The starting design is a 63-residue minibinder whose three helices and adjoining loops rest against a mostly loop-built surface of its target, a glutathione-specific gamma-glutamylcyclotransferase from Rhodobacterales. All structures and binding effects here are inferred by computation, not observed in experiments.

Target sequence: MSDPFFFGYGSLVNRRTHDYPEAHPARVTGWRRAWRKSARFDRCLLSAVPATEDYIDGLIAAVPGADWAALDEREGGYARHDASAAVRHPVERPLDIAIYAVDLERFPVPGDDDPVLLSYLDVVVQGFHTEFGRAGVDHFFETTENWHVPVLDDRAAPIYPRHQSLIEEETALVDEGLARVGARIVGL

Starting binder sequence: HMTMEEMFAVIEKFQLSHNGNLLKTIDFVRKLKKENGLTEEEFKELPKFVRYILWYYDPAGQH

Modelled complex:
């Protein structure tokens, strides 16, 4: 039995946030990426959303021994969906691939008071830059919905537990992308 | 003049009663800083507590 894989499209794209093996850049069709409101608190989390005519970039990696327990805990509030047929990847065998997504009725479209954490977004953009270069960062911003939400600038005291140190080039890519989508940045 | 423990208690109550909203909670923390004349050392602990409450009560967003 070969190990199953996940398809990550947010912080899981950043290999600094996990140690899952056999990691490869990949693309999934039939999905978009969107900010969604947490079911519990007034804040955003990132989710995949079904979208038949769209695709998003991400990272696949193996889940050794099909031990989903730790990843399911990390992705608490998300459900696993089969994405095996929809992922284009470089591994020269069929893979069982799952994508994490929230229930759209329980995790609605966010409002103007539901912030995204800048420390989280920094991690995501660093991951896309590492795996796909500048073009991949541009594509992340172009294929992510709901930028009407505030972005809370918590870089000085990062709230996201898996926060990363960015170099100036990486920080500039985040800031340029936010400016391009017209995001509203609010301070800590 | 509140003690730090009293401030932590009111921050938790405010944060939970406002659905964990970080924008509103941070504004409330700034008000506490001004009203209580906090030193820089004292003030630094308040955002750390806001972070703790966030992830304790809404861990689903850790990904």
């Amino acid at each position: 039995m070969s190990d199953p894989f996940f398809f990550g499209y947010g912080s899981l794209v950043n290999r600094r946030t996990h140690d899952y093996p056999e990691a490869h850049p990949a693309r999934v069709t039939g999905w978009r990426r969107a900010w969604r409101k947490s079911a519990r608190f007034d804040r955003c989390l990132l989710s995949a959303v079904p979208a038949t005519e769209d695709y998003i970039d991400g990272l696949i990696a193996a889940v050794p021994g099909a031990d989903w327990a730790a990843l399911d805990e990390r992705e608490g509030g998300y459900a696993r969906h089969d994405a095996s047929a929809a992922v284009r990847h470089p591994v020269e065998r069929p893979l069982d691939i799952a994508i994490y997504a929230v229930d759209l009725e329980r995790f609605p479209v966010p409002g103007d008071d539901d912030p995204v954490l800048l420390s989280y977004l920094d991690v995501v953009v660093q991951g896309f830059h590492t795996e796909f270069g500048r073009a991949g960062v541009d594509h992340f911003f172009e294929t992510t919905e709901n930028w009407h939400v505030p972005v809370l600038d918590d870089r000085a005291a990062p709230i996201y537990p898996r926060h990363q140190s960015l170099i100036e080039e990486e920080t500039a890519l985040v800031d340029e992308g936010l400016a391009r989508v017209g995001a509203r940045i609010v301070g800590l | 003049h509140m003690t730090m423990e009293e401030m932590f208690a009111v921050i938790e109550k405010f944060q939970l009663s406002h659905n964990g909203n970080l924008l509103k909670t941070i504004d409330f923390v700034r008000k506490l800083k001004k009203e209580n004349g906090l030193t820089e050392e004292e003030f630094k602990e308040l955002p750390k507590f806001v972070r703790y409450i966030l992830w304790y009560y809404d861990p689903a967003g850790q990904h």

At the center, binder L16, L54 and Y57 gather around target F41, while binder D58 forms a salt bridge with target R43. The second helix lies against target P115, L152 and L188, and binder R51 and W55 meet the target loop around I159. The binder's last residue, H63, reaches target R74, E75 and Y78. Each step mutates the working design, meaning the best binder so far.

## Step 1: G20→A

Up, down, or flat: predicted binding after G20→A? Far down. Binder G20 sits in a loop and only grazes target F41, yet with alanine no reliable bound arrangement emerges. Glycine allows backbone angles that other residues resist, which this turn may require.

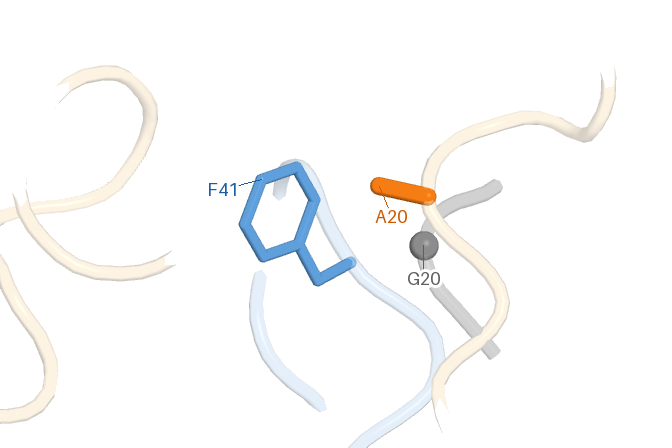
G20→A beside target F41, with the old residue in gray, the new in orange and the target in blue. Only one of the repeated predictions is pictured each time, with dashes for its possible hydrogen bonds; only those that persist from model to model count as bonds in the text.

## Step 2: G20→E

Does G20→E weaken the modelled interaction between binder and target? Yes, severely, and again the binder cannot be placed with confidence. Since a small methyl group and a long acidic side chain fare alike, losing glycine is the likelier problem.

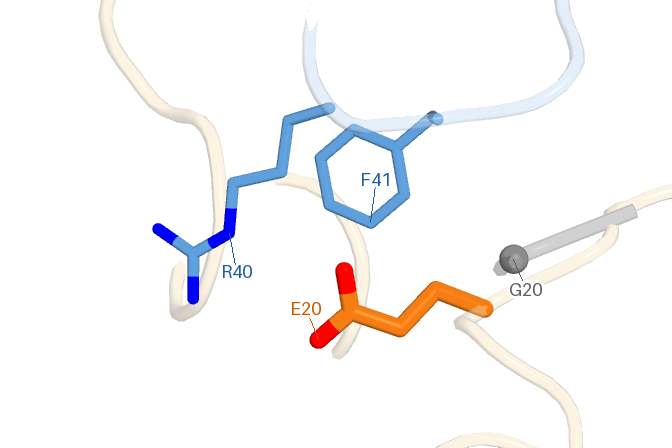
G20→E with target R40 and F41.

## Step 3: Y57→R

Does Y57→R reduce the binder's predicted affinity? Yes, it reduces it. At this third-helix position, arginine keeps tyrosine's backbone hydrogen bond to target R40 and its contact with F41. However, binder L16 leaves target F41, and binder W55 loses its hold on target R43 and I159. The aromatic ring may help seat these other residues.

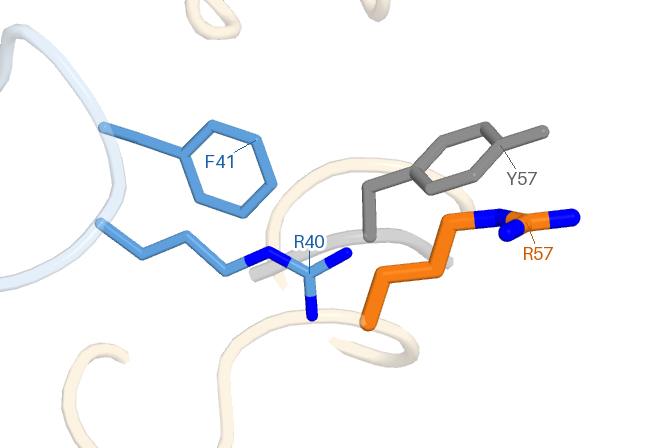
Y57→R beside target R40 and F41.

## Step 4: D58→N

Is computed binding up, down, or flat after D58→N? Sharply down. From the loop after the third helix, binder D58 hydrogen-bonds to target S38, touches R40 and F41, and pairs with R43. Asparagine is similar in shape but neutral, and gives no dependable complex, suggesting that the charge matters.

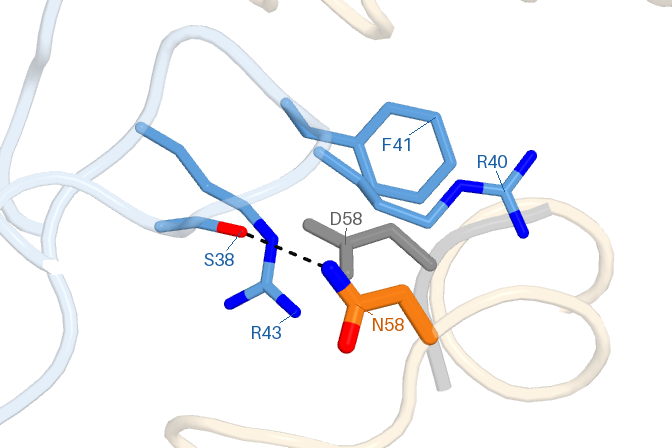
D58→N among target S38, R40, F41 and R43.

## Step 5: D58→I

Is D58→I expected to weaken the interaction? Yes, greatly, leaving the binder's placement uncertain. Isoleucine's branched hydrocarbon can supply neither the hydrogen bond to target S38 nor the salt bridge to R43, a plausible cause. The starting sequence remains the working design.

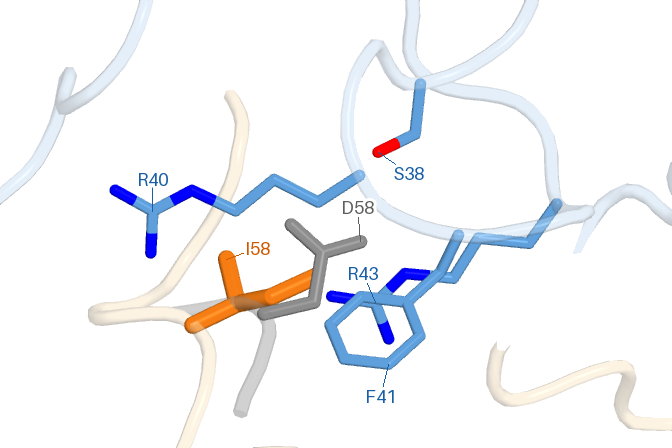
D58→I among target S38, R40, F41 and R43.

## Step 6: H63→E

Does H63→E reduce computed affinity for the target? No, it raises it greatly, and the mutation is kept. The terminal histidine only leans on target R74, E75 and Y78. Glutamate leaves R74, touches target G10 and L12, and hydrogen-bonds to Y120 and the backbone of G10 and S11. Binder N19 and Q62 also gain hydrogen bonds to target D42 and R162, respectively. Backbone NH groups suit a carboxylate, which in this setting may outweigh repulsion from nearby target E75.

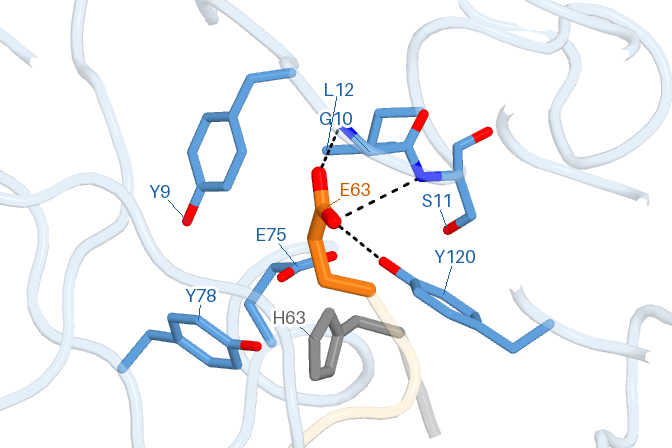
H63→E with target residues including G10, S11, E75 and Y120.

## Step 7: I26→H

Up, down, or flat: expected binding after I26→H? Down. Binder I26, in the second helix, rests on target L188. Histidine keeps that contact and adds target I159, but binder L23 trades target P150 and V186 for L152, and binder R30 loses its hydrogen bond to target G187. A polar ring seems to fit this greasy patch less well.

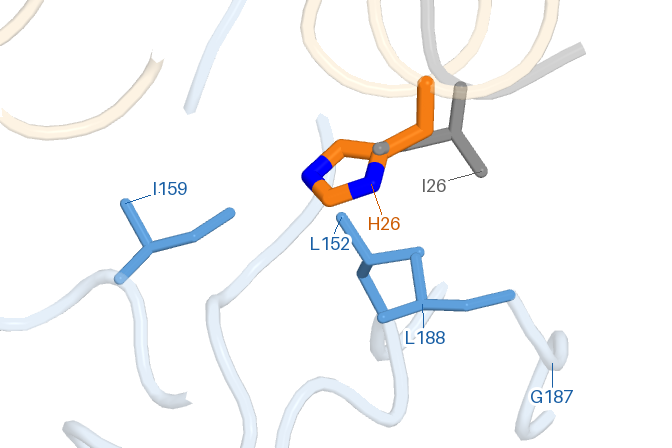
I26→H near target L152, I159, G187 and L188.

## Step 8: G20→V + W55→M

Does G20→V + W55→M weaken the predicted interaction? Yes, drastically, with no trustworthy complex to inspect. Binder W55, in the third helix, lies against target R43, Y160 and P161 and donates a hydrogen bond to the I159 backbone, which methionine's side chain cannot do. Valine meanwhile replaces the sensitive loop glycine. That alone might explain the drop, but the effects cannot be separated.

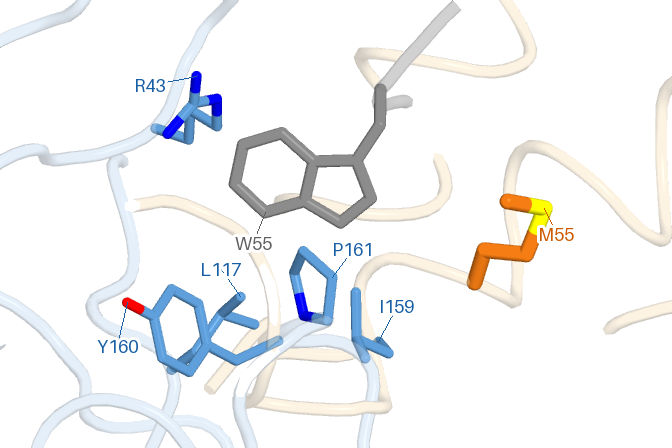
W55→M laid onto the earlier design's pose, with target R43, L117, I159, Y160 and P161.

## Step 9: L54→P

Does L54→P lower modelled affinity? Yes, by a wide margin. Binder L54 nestles against target F41 and R43, whereas proline makes no lasting contact. Binder L16 also loses target F41, and binder N19 loosens its grip on target D42. Lacking a backbone NH, proline may distort the third helix as well as remove packing.

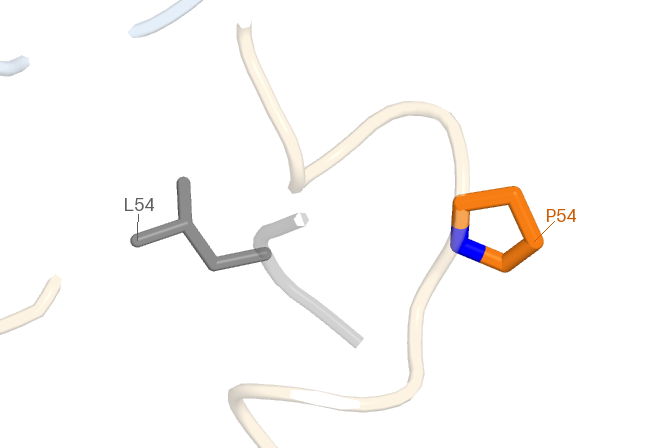
L54→P with the old binder laid onto the new pose and no target residue near enough to draw.

## Step 10: N19→Y + L54→Y

Does predicted binding go up, go down, or stay flat with N19→Y + L54→Y? It goes far down. In the binder's first loop, Y19 keeps the backbone hydrogen bond to target D42 but loses asparagine's other contacts there. Binder Y54 retains target R43 and exchanges F41 for L117 and I159, while binder L23 loses much of its packing. Either ring could be too bulky for its site.

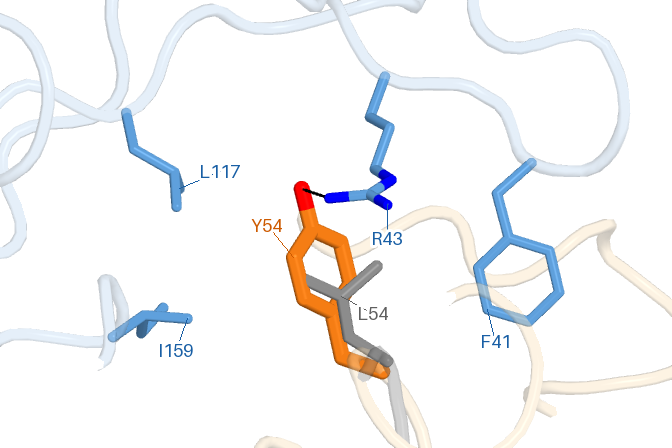
L54→Y among target F41, R43, L117 and I159.

## Step 11: D58→E

Does D58→E weaken the computed interaction? Yes, substantially. Glutamate preserves the hydrogen bond to target S38 and the salt bridge to R43, but loses the packing against R40 and the backbone hydrogen bond to R43. Binder N19 also gives up contacts with target D42. Charge appears insufficient, as the extra methylene may push the loop out of position.

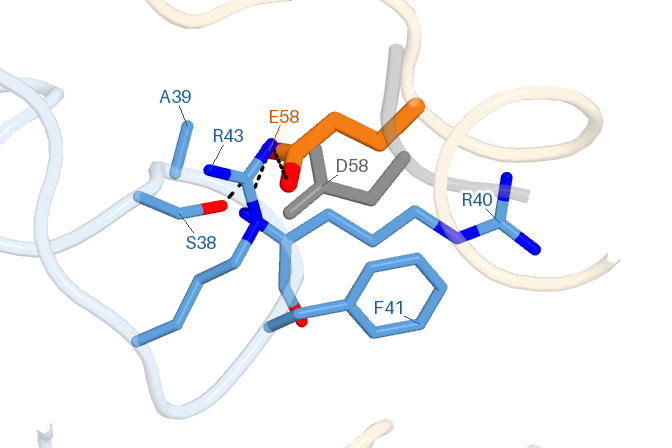
D58→E with target S38, A39, R40, F41 and R43.

## Step 12: R51→S

Does R51→S reduce expected affinity? No, it raises it, and serine joins E63 in the working design. This third-helix position still touches target I159, but its hydrogen bond moves from the backbone of P158 to that of I159. A short side chain may cost less flexibility to hold in place. The gain comes even though binder L22 loses target L152 and binder E63 loses target G10.

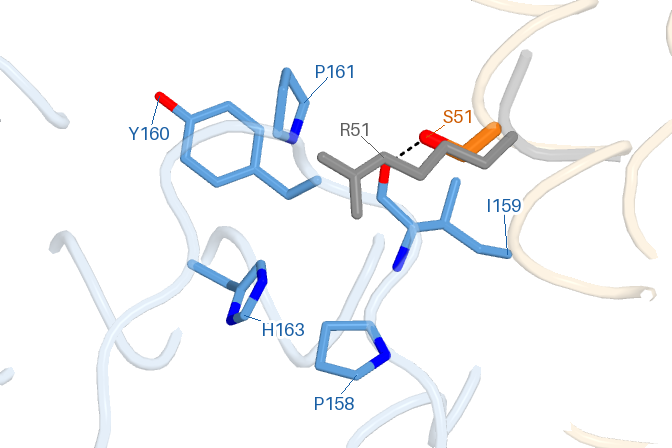
R51→S beside target P158, I159, Y160, P161 and H163.

## Step 13: P47→V + W55→Y

Up, down, or flat: modelled binding after P47→V + W55→Y? Up, and both mutations carry forward. Binder V47 keeps proline's contact with target A157 and adds I159. Binder Y55 gives up tryptophan's hydrogen bond and its contact with target R43, and lies along I159, Y160 and P161. Binder F43 and K44 now reach target L188 and A157, respectively. The third helix may sit more snugly, though neither mutation can be credited alone.

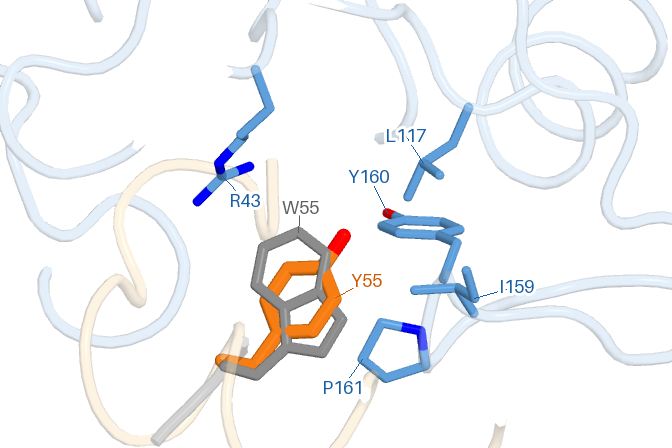
W55→Y with target R43, L117, I159, Y160 and P161.

## Step 14: E63→H

Is E63→H predicted to weaken the interaction? No, it is essentially unaffected, and E63 stays. Histidine loses the hydrogen bond to target S11, but avoids the like charge of E75 and adds packing on Y9, L12 and Y100. These changes may cancel. The contrast with step 6 suggests that glutamate's advantage depends on the rest of the binder.

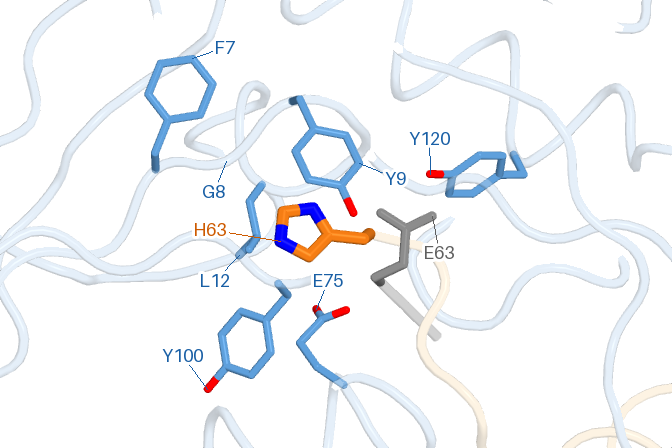
E63→H with target residues including Y9, L12, E75, Y100 and Y120.

## Step 15: L22→Y + E63→Y

Does L22→Y + E63→Y reduce computed affinity? Yes, steeply. In the second helix, binder Y22 keeps leucine's contacts with target P115 and L117, hydrogen-bonds to their backbones and reaches R43 and L152. Binder Y63 packs much as histidine does, but without hydrogen bonds to target S11 or Y120. Binder L16, N21 and L23 lose contacts with target F41, D42 and D113, respectively. Added bulk may unseat the binder, but which tyrosine is responsible is unclear.

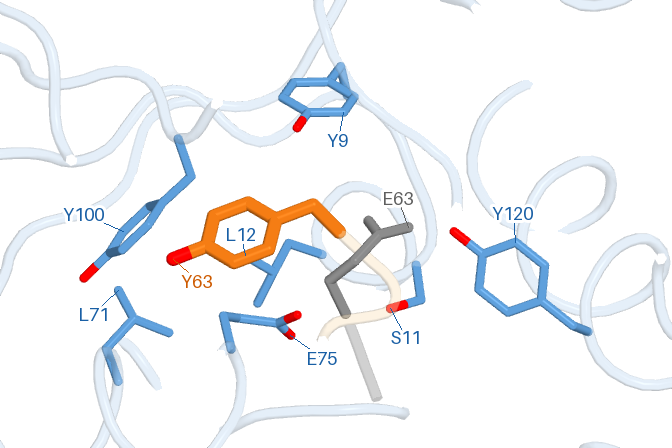
E63→Y with target residues including Y9, S11, L12, E75 and Y120.

## Step 16: K44→V

Is expected binding up, down, or flat after K44→V? Far down, so lysine stays. Binder K44 touches target A157 from the third helix, and with valine no convincing complex appears. That modest contact does not explain so large a loss, though valine's reluctance to form helices may contribute.

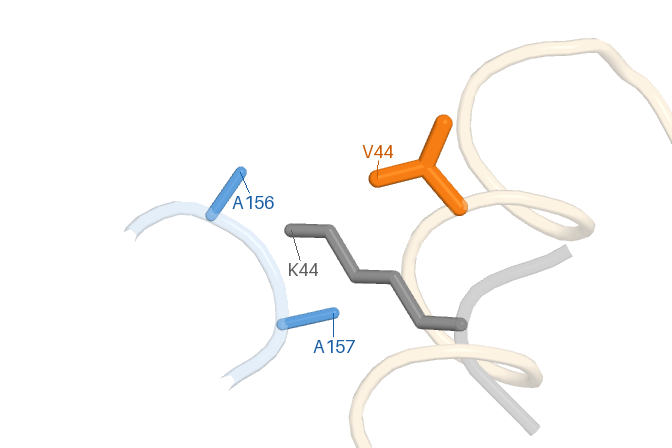
K44→V laid onto the earlier design's pose, beside target A156 and A157.

## The final design

The best design overall carries P47→V + R51→S + W55→Y + H63→E and is predicted to bind far better than the start.

Final binder sequence: HMTMEEMFAVIEKFQLSHNGNLLKTIDFVRKLKKENGLTEEEFKELVKFVSYILYYYDPAGQE

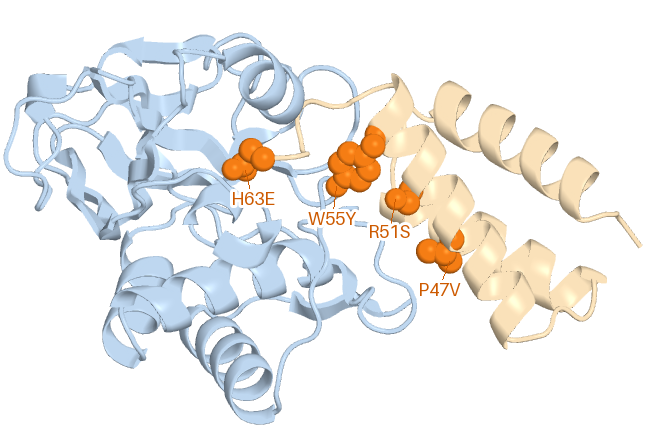
The final complex, with the target pale blue, the binder pale orange and side chains that differ from the start as orange spheres.

## What this target wants

The predictions favor a binder anchored on the target loop from S38 to R43. That means aspartate at binder position 58, for both charge and length, with L54 and Y57 against target F41. Nearby, they favor glycine at binder position 20, flanked by asparagines that hydrogen-bond to target D42.

Along the target loop from A157 to P161, they favor a small polar serine at binder position 51, valine at 47 together with tyrosine at 55, and lysine retained at 44. Target L188 is better matched by hydrophobic isoleucine than by histidine at binder position 26. At position 63, glutamate and histidine serve about equally in the final binder.

The predictions disfavor replacing binder G20 or D58, placing proline at 54 or valine at 44, and introducing tyrosine pairs at 19 and 54 or at 22 and 63, where new contacts come at the expense of established ones.